# Reading an antibody interface with a DUF1572 protein, swap by swap

Our target is a DUF1572 domain-containing protein: MAGTLGTEYLQTAIRRLRYYKLLGEKTFEQLTDADFHYASNEASNSIAVIIQHVSGNMLSRWTNFLTEDGEKAWRNRDEEFEVHKYTKQQLLELWEKGWQCFLNALTSLTENDLLKTIYIREEPLLVIDAINRQLAHYPYHVGQILYIGKEIKGAGWQSQSIEKGKSEAYNKSDGVKDPAKNQ

Our starting binder is this antibody Fv: VH: EVQLVESGGGLVKPGGSLRLSCAASGFTSDNPYMHWVRQTPEKRLEWVATISSKGRFTYFPDSVKGRFTISRDNAKNSLYLQMNSLRAEDTAVYYCARDGYDGSGSNIFGMGVWGQGTTVTVSS VL: DIVMTQTPLSLSVTPGQPASISCKSSQRGILSILSGSLNWYLQKPGQSPQLLIYYASKRASGVPDRFSGSGSGTDFTLKISRVEAEDVGVYYCMQVIDDSYTFGGGTKVEIK

Co-folded model of the target and the binder:
Amino acid sequence: MAGTLGTEYLQTAIRRLRYYKLLGEKTFEQLTDADFHYASNEASNSIAVIIQHVSGNMLSRWTNFLTEDGEKAWRNRDEEFEVHKYTKQQLLELWEKGWQCFLNALTSLTENDLLKTIYIREEPLLVIDAINRQLAHYPYHVGQILYIGKEIKGAGWQSQSIEKGKSEAYNKSDGVKDPAKNQ
Amino acid sequence: EVQLVESGGGLVKPGGSLRLSCAASGFTSDNPYMHWVRQTPEKRLEWVATISSKGRFTYFPDSVKGRFTISRDNAKNSLYLQMNSLRAEDTAVYYCARDGYDGSGSNIFGMGVWGQGTTVTVSS
Amino acid sequence: DIVMTQTPLSLSVTPGQPASISCKSSQRGILSILSGSLNWYLQKPGQSPQLLIYYASKRASGVPDRFSGSGSGTDFTLKISRVEAEDVGVYYCMQVIDDSYTFGGGTKVEIK
């Protein structure tokens, strides 16, 4: 059922973002503690570092975001990119804390909030633009997580999308083709 | 060299008001977050207020929220604390502090430069 | 509300001997990355506080390497490998969580 443009935007944005959260989590299910700290070279981030960064960003941007600046004074962005000896359990807790902060912020919105002005580093932007920035940003990092997970698992990787060579069979199946709609 | 000098302290009766000033010098280019921190007669340090670079956002603990306001004038490199409805427990030495700078030009986290303090005494 | 508990409340140290100060946050289950804003300050007699350590373990400019910070989660430690006369004063930890700055109660360090 179609609603107004604003309500449809919020619903579909939230649905897409929940799907990318799920993709990350399906990757984590396949990985050991050690796998989270794998990096292909010194310039590349591990899955652990990506979780640290995404979660720090979410907590900074989305805590009290209608009334506080989107770059919190307490945010330690440089530390998000440092190597720590966190377990898989600790990283998943951090991931969940960040995502719950973000998704709760979005689900608290009505369409009337989308054109309100908020601030990041005291620079103004609309709520809708802040959401759009993260629609680009967080899936970018989830894509990195999936890529690193595939690199680690190789042939043992359990696909989250259509397997190589199965596109025609998938397109002709009766199931829902947009997996984010199940979210 | 960055220096911060507070002024405006004094003796005031409960329910009264005071306005503190902090003059900054030696800044090179930016408008850092600024803070007020007080030190009680028992030597406890208590954060009182924070203001963002352009002054758009201010932050306060519950103990002073609604009674204190913080402002800045970046053209004059000045920071202000307006204290209303003062209580005996507000008696303290009040420091202003600069965020993100330790006096050497390095970016750091925390209150890197502190003033000398100004004394506020609230008693009947 | 977050409470920062420092122990001991005071230390008397023979010159040249090590000293250790603990700071514990009442907040549980938070990784150090979320609470890595832990700072240590020294207030020497008659002076304003000065920054020693930020982000739990990084020394501010000009701070001697005999000062070191460590810890994560809720438990943090400041160590002085060899205490000197100039190290006397009150040491405070401070943490920022949810835009609130909370100081510990202080630890007085003296030379005996």

I mark antibody residues HC or LC, for heavy or light chain; unmarked residues belong to the target. Numbering runs sequentially along each chain. The structures are modeled, so take every effect on binding as a prediction rather than a measurement.

Let's tour the site. The second HC binding loop meets an acidic patch, where Glu68, Asp69, Glu122 and Glu123 accompany Tyr119. The third loops of both chains meet Ala73 and Trp74, while the first LC loop lies against a more hydrophobic surface that includes Leu59, Tyr86 and Leu94. Each design is built on, and compared with, the best so far, which I call the template.

## Design 1

We begin with leucine in place of HC Tyr33, tyrosine in place of HC Phe57 and phenylalanine in place of LC Asp98. Predicted affinity falls sharply.

In the template, HC Phe57 nestles among Thr67, Glu68, Asp69, Tyr119 and Glu122. An added hydroxyl might crowd that space, but no reliable pose emerges to check this.

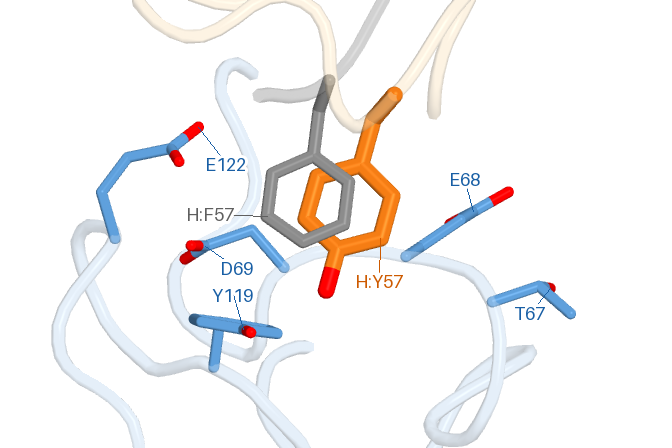
Tyrosine in place of HC Phe57 near Glu68, Tyr119 and Glu122, with the old side chain gray, the new one orange and target residues blue. Dashes in these pictures mark polar contacts in a single prediction; the text goes by what most predictions agree on, which may be fewer bonds.

## Design 2

Now take arginine in place of HC Tyr33, valine in place of both HC Arg56 and HC Phe57, and asparagine in place of HC Tyr59. This is expected to hurt badly.

The old side chains rest on Ala73, Tyr119 and the acidic patch. Short valines probably cannot cover the same surface, and they lack the hydrogen-bonding group that HC Arg56 offers Tyr119. The new pose is too uncertain to read.

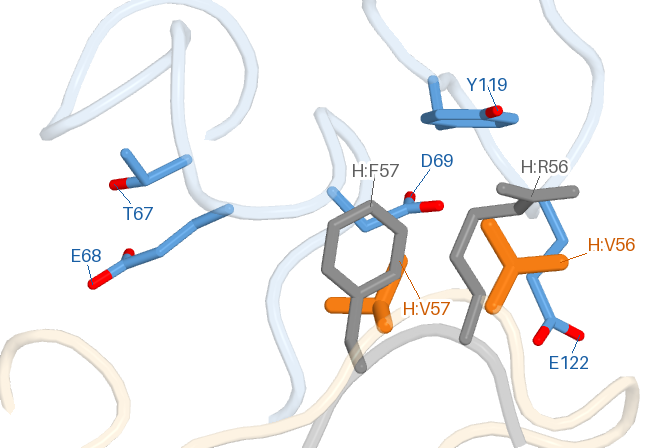
Valines in place of HC Arg56 and HC Phe57, beside Glu68, Tyr119 and Glu122.

## Design 3

Here we have methionine in place of HC Ser52, leucine in place of HC Phe57, and isoleucine in place of both LC Leu31 and LC Leu34. The set is predicted to be very harmful.

HC Ser52 hydrogen-bonds to Glu122, which a methionine side chain cannot reproduce, and leucine lacks the flat face of HC Phe57. Without a trustworthy pose, both remain possible explanations.

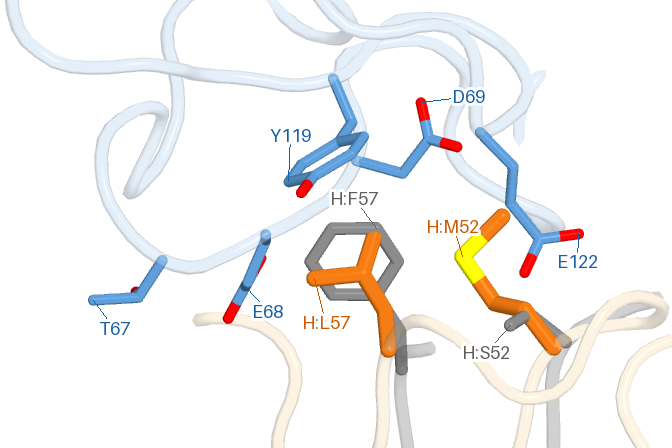
Methionine in place of HC Ser52 and leucine in place of HC Phe57, near Asp69, Tyr119 and Glu122.

## Design 4

Consider valine in place of HC Tyr33, arginine in place of HC Lys54, and tyrosine in place of both HC Ser52 and HC Phe57. Predicted affinity decreases steeply.

Arginine could preserve the salt bridge from HC Lys54 to Glu123, but tyrosine may be too bulky for the serine's spot beside Glu122. Again the antibody cannot be placed with confidence. Every design so far replaces HC Phe57, which hints at its importance without isolating it.

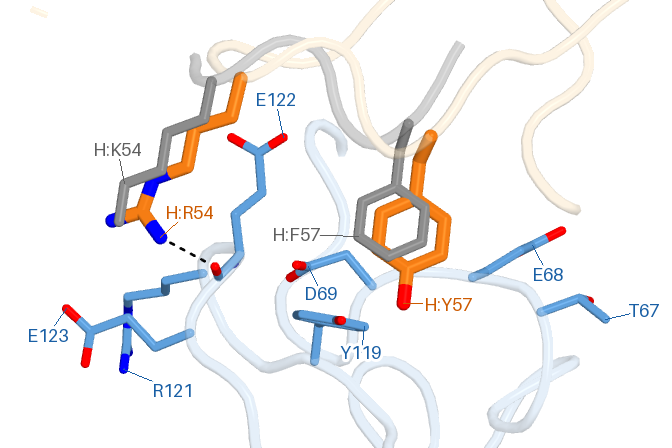
Tyrosine in place of HC Phe57 and arginine in place of HC Lys54, with Tyr119, Glu122 and Glu123.

## Design 5

Next come leucine in place of HC Pro32, threonine in place of HC Ser52, proline in place of LC Ile30 and glutamate in place of LC Asp99. Predicted affinity rises sharply, and this becomes the template.

LC Ile30 has no lasting contact, whereas the proline rests on Trp74 and makes a backbone hydrogen bond with Lys97, perhaps by stiffening the loop. LC Glu99 trades the aspartate's hydrogen bond to Trp74 for one to the Ala73 backbone and reaches Lys72, though it stays near the like-charged Glu68. HC Thr52 keeps the bond to Glu122, and HC Leu32 makes no steady contact.

The pose also shifts, bringing LC Leu31 onto Trp74 and LC Leu34 onto Glu79, so no single swap can claim the gain.

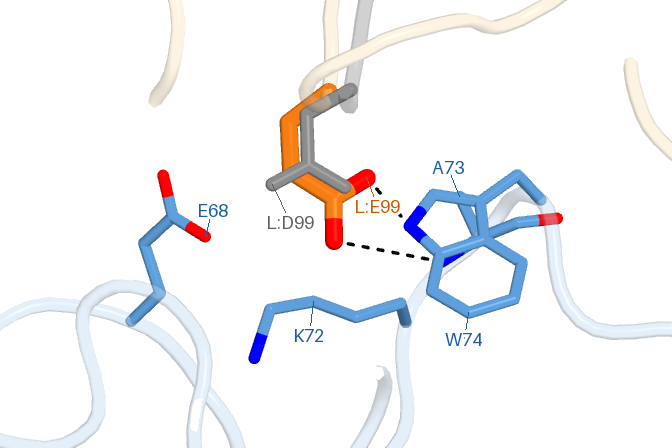
Glutamate in place of LC Asp99, among Glu68, Lys72, Ala73 and Trp74.

## Design 6

We now put histidine in place of LC Pro30, arginine in place of LC Leu34 and glycine in place of LC Tyr101. Together they are expected to hurt greatly.

Histidine keeps the proline's contacts. But where leucine lies against Glu79, His84 and Tyr86, arginine only grazes the surface, despite the nearby negative charge. Glycine may also loosen its loop, and the pose moves.

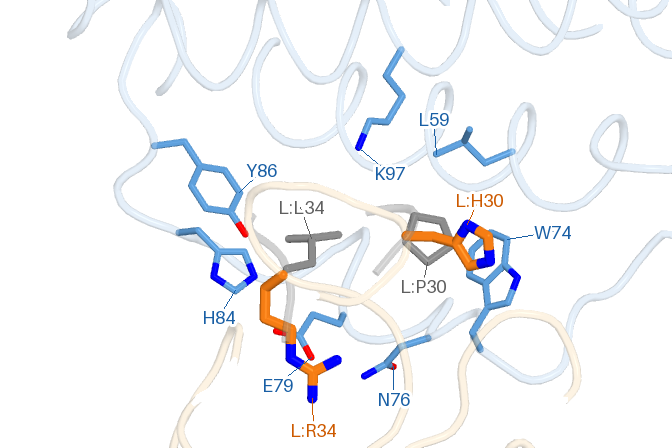
Arginine in place of LC Leu34 and histidine in place of LC Pro30, with Trp74, Glu79, Tyr86 and Lys97.

## Design 7

Try isoleucine in place of both LC Leu31 and LC Leu34, leucine in place of LC Ile33, and glutamine in place of LC Glu99. Predicted affinity falls.

Glutamine removes the like-charge pairing with Glu68 and keeps the other contacts. However, LC residue 34 moves to Gln52 and Leu94, and LC Ser35 loses its hydrogen bonding to Glu79. Side-chain branching seems to matter here even when hydrophobicity is preserved.

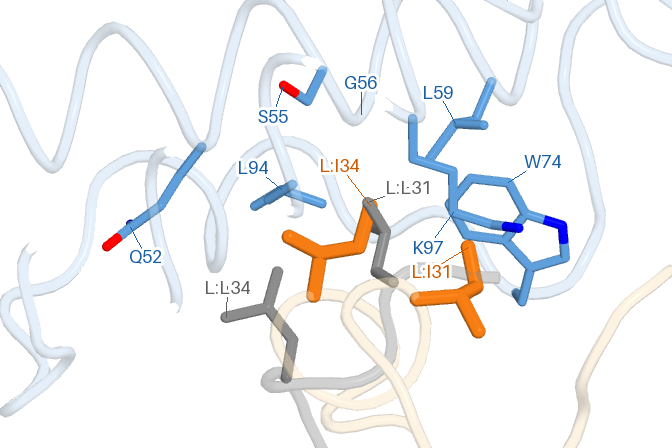
Isoleucines in place of LC Leu31 and LC Leu34, near Gln52, Leu59, Trp74 and Leu94.

## Design 8

This design has serine in place of HC Arg56, valine in place of HC Tyr59, asparagine in place of LC Ser32 and glycine in place of LC Ser37. It is predicted to be severely harmful.

In the template, HC Arg56 engages Tyr119 and Glu122, HC Tyr59 leans on Glu68, and LC Ser37 touches Trp74. Shrinking them plausibly strips support from both chains, although we have no dependable pose to inspect.

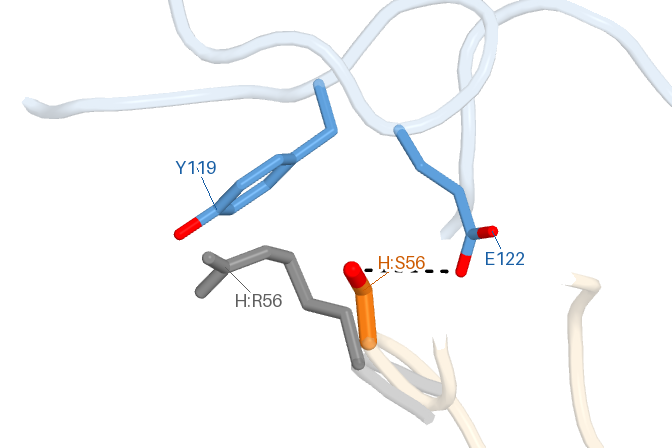
Serine in place of HC Arg56, beside Tyr119 and Glu122.

## Design 9

What about aspartate in place of HC Asn31, arginine in place of HC Ser106 and glutamine in place of HC Asn107? Predicted affinity increases, and these swaps join the template.

None of the new residues holds a steady contact, and the hydrogen bond from HC Asn107 to Asp78 disappears. Elsewhere, HC Phe109 gains Ala73, while LC Leu31 exchanges Leu59 for Ser55 and takes over backbone bonding to Tyr86 from LC Ile33. The effect may be indirect; the contacts don't clearly explain it.

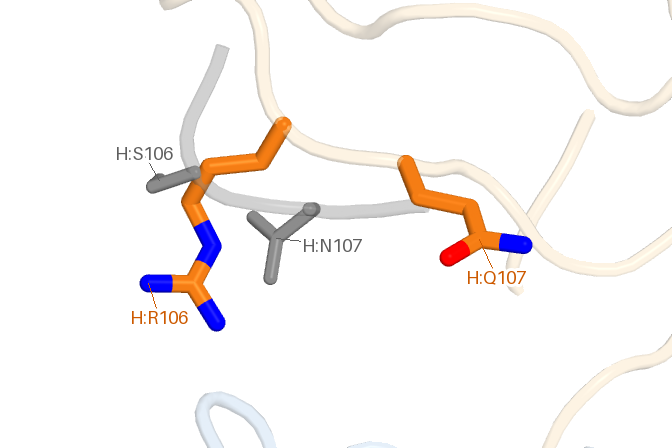
Arginine in place of HC Ser106 and glutamine in place of HC Asn107, with the old binder overlaid on the new pose.

## Design 10

Now we see threonine in place of HC Tyr33, tryptophan in place of HC Arg56, and histidine in place of both HC Ser53 and LC Ser35. There is a large fall in predicted affinity.

HC His53 adds contact with Glu122, and tryptophan reaches Pro124. Yet the arginine's charge and its hydrogen bond to Tyr119 are gone, LC His35 lets go of Glu79, and LC Pro30 loses Trp74 and Lys97. The added contacts apparently cannot repay those losses.

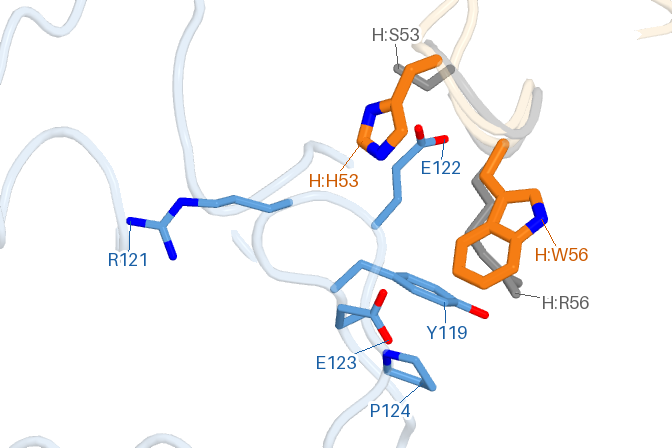
Tryptophan in place of HC Arg56 and histidine in place of HC Ser53, near Tyr119, Glu122 and Pro124.

## Design 11

Take histidine in place of HC Tyr33, serine in place of HC Tyr59, tyrosine in place of LC Pro30 and isoleucine in place of LC Leu34. These swaps are expected to hurt.

Serine loses the hold that HC Tyr59 has on Glu68 and the Asp69 backbone. LC Tyr30 merely brushes Lys97, and as the pose shifts, LC Ile34 lands on Leu59, Leu94 and Lys97. That resembles the starting arrangement, suggesting the loop has slipped back.

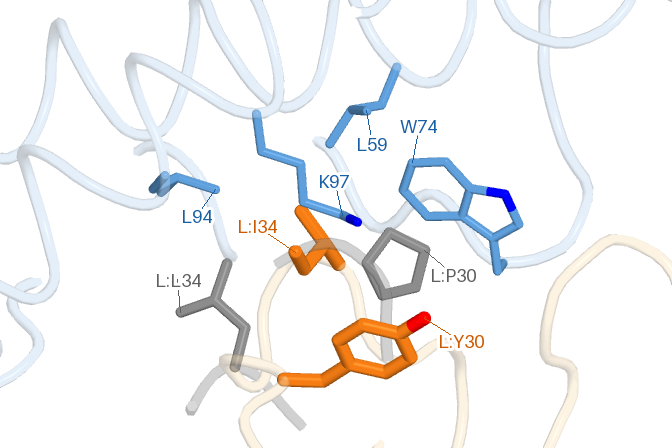
Isoleucine in place of LC Leu34 and tyrosine in place of LC Pro30 near Leu59, Trp74, Leu94 and Lys97, with the old binder overlaid on the new pose.

## Design 12

Here are phenylalanine in place of both HC Tyr33 and HC Tyr59, isoleucine in place of LC Leu31, and arginine in place of LC Tyr55. Predicted affinity decreases.

Lacking a hydroxyl, HC Phe59 loses the bond to Asp69. LC Leu31 contacts Ser55, Gly56, Trp74, Tyr86 and Leu94, whereas isoleucine retains only Leu94, and its neighbors lose contacts with Glu79. LC Arg55 still meets Asn76, making it a less obvious suspect.

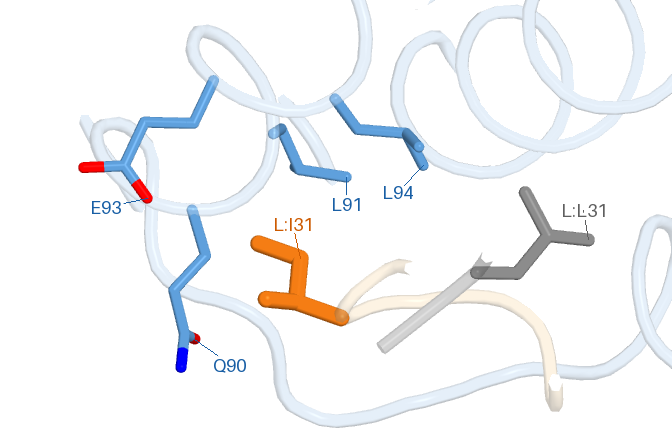
Isoleucine in place of LC Leu31 near Gln90 and Leu94, with the old binder superimposed on the new pose.

## Design 13

Consider tyrosine in place of HC Phe109, leucine in place of LC Ile33 and isoleucine in place of LC Val96. The combination is predicted to be harmless but of no clear benefit, so the template stays.

HC Tyr109 keeps Ala73, and LC Ile96 keeps Ala73 and Trp74, suggesting room for slightly larger side chains. LC Leu33 adds Gln90 and Leu94, a reminder that extra contact need not raise predicted affinity.

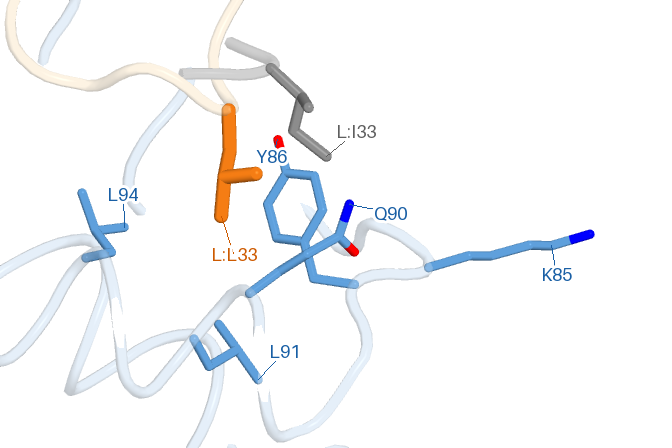
Leucine in place of LC Ile33, beside Tyr86, Gln90 and Leu94.

## Design 14

Again we put tyrosine in place of HC Phe109 and isoleucine in place of LC Val96, now with proline in place of LC Leu31 and glutamine in place of LC Glu99. This is predicted to be harmful.

The repeated swaps keep their contacts, so suspicion falls on the others. Proline gives up the leucine's broad packing and only skims Leu94, while glutamine loses the hydrogen bond to the Ala73 backbone.

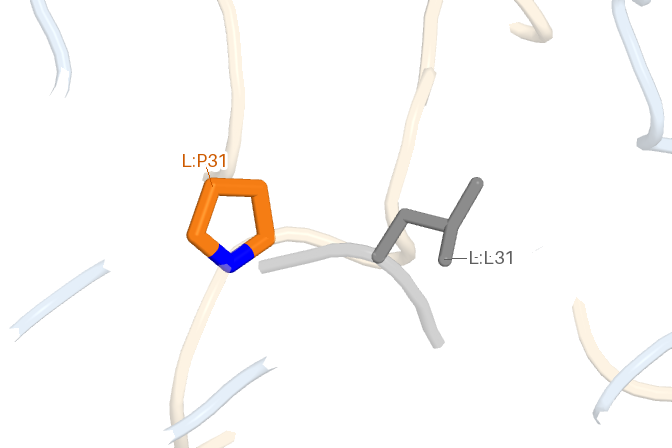
Proline in place of LC Leu31, with the old binder laid over the new pose.

## Design 15

We turn to glutamine in place of HC Arg56, leucine in place of HC Phe109 and phenylalanine in place of LC Tyr55. Predicted affinity falls.

Glutamine still lies against Tyr119 and Glu122, but without the positive charge or the hydrogen bond to Tyr119. Leucine scarcely reaches Ala73, whereas LC Phe55 keeps Asn76. Backbone bonds from the first LC loop to Tyr86 and Lys97 also disappear, so the cost may be shared.

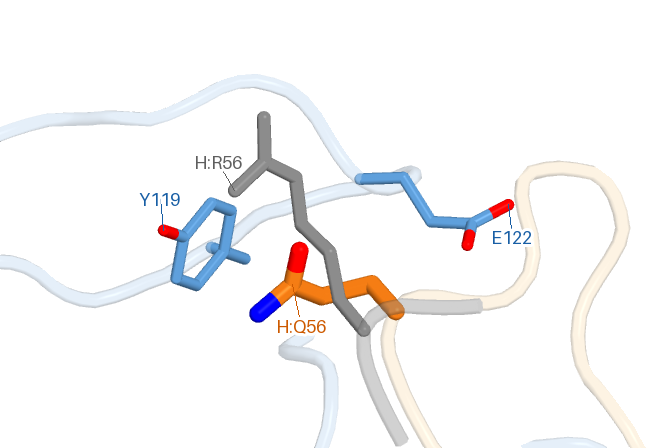
Glutamine in place of HC Arg56, next to Tyr119 and Glu122.

## What this target wants

The best overall is design 9, which also carries the swaps from design 5: VH: EVQLVESGGGLVKPGGSLRLSCAASGFTSDDLYMHWVRQTPEKRLEWVATITSKGRFTYFPDSVKGRFTISRDNAKNSLYLQMNSLRAEDTAVYYCARDGYDGSGRQIFGMGVWGQGTTVTVSS VL: DIVMTQTPLSLSVTPGQPASISCKSSQRGPLSILSGSLNWYLQKPGQSPQLLIYYASKRASGVPDRFSGSGSGTDFTLKISRVEAEDVGVYYCMQVIDESYTFGGGTKVEIK

Its predicted affinity is far above that of the starting antibody, with moderate confidence in the modeled interface.

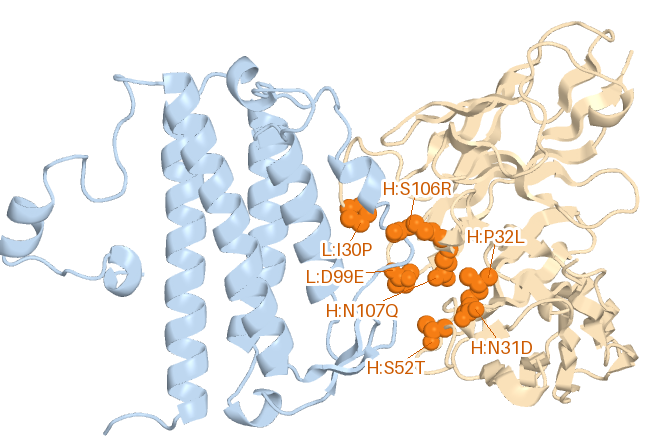
The final complex, with the target pale blue, the binder pale orange and side chains that differ from the start as orange spheres.

Because the swaps come in groups, the preferences at single positions are inferences. At the acidic patch, the predictions favor a small hydroxyl side chain at HC 52 for Glu122, lysine at HC 54 for Glu123, and arginine at HC 56 for Tyr119 and Glu122. Beside them, they favor phenylalanine at HC 57 and tyrosine at HC 59, whose hydroxyl can reach the Asp69 backbone.

Around Ala73 and Trp74, they favor an aromatic ring at HC 109, proline at LC 30, valine or isoleucine at LC 96, and glutamate at LC 99. Along the first LC loop, they favor leucine at LC 31 and LC 34, isoleucine or leucine at LC 33 against Tyr86, and serine at LC 35 to hydrogen-bond with Glu79.

They argue against shrinking the large side chains of the second HC loop, adding bulk at HC 52 or LC 35, and replacing those LC leucines, even with something as similar as isoleucine.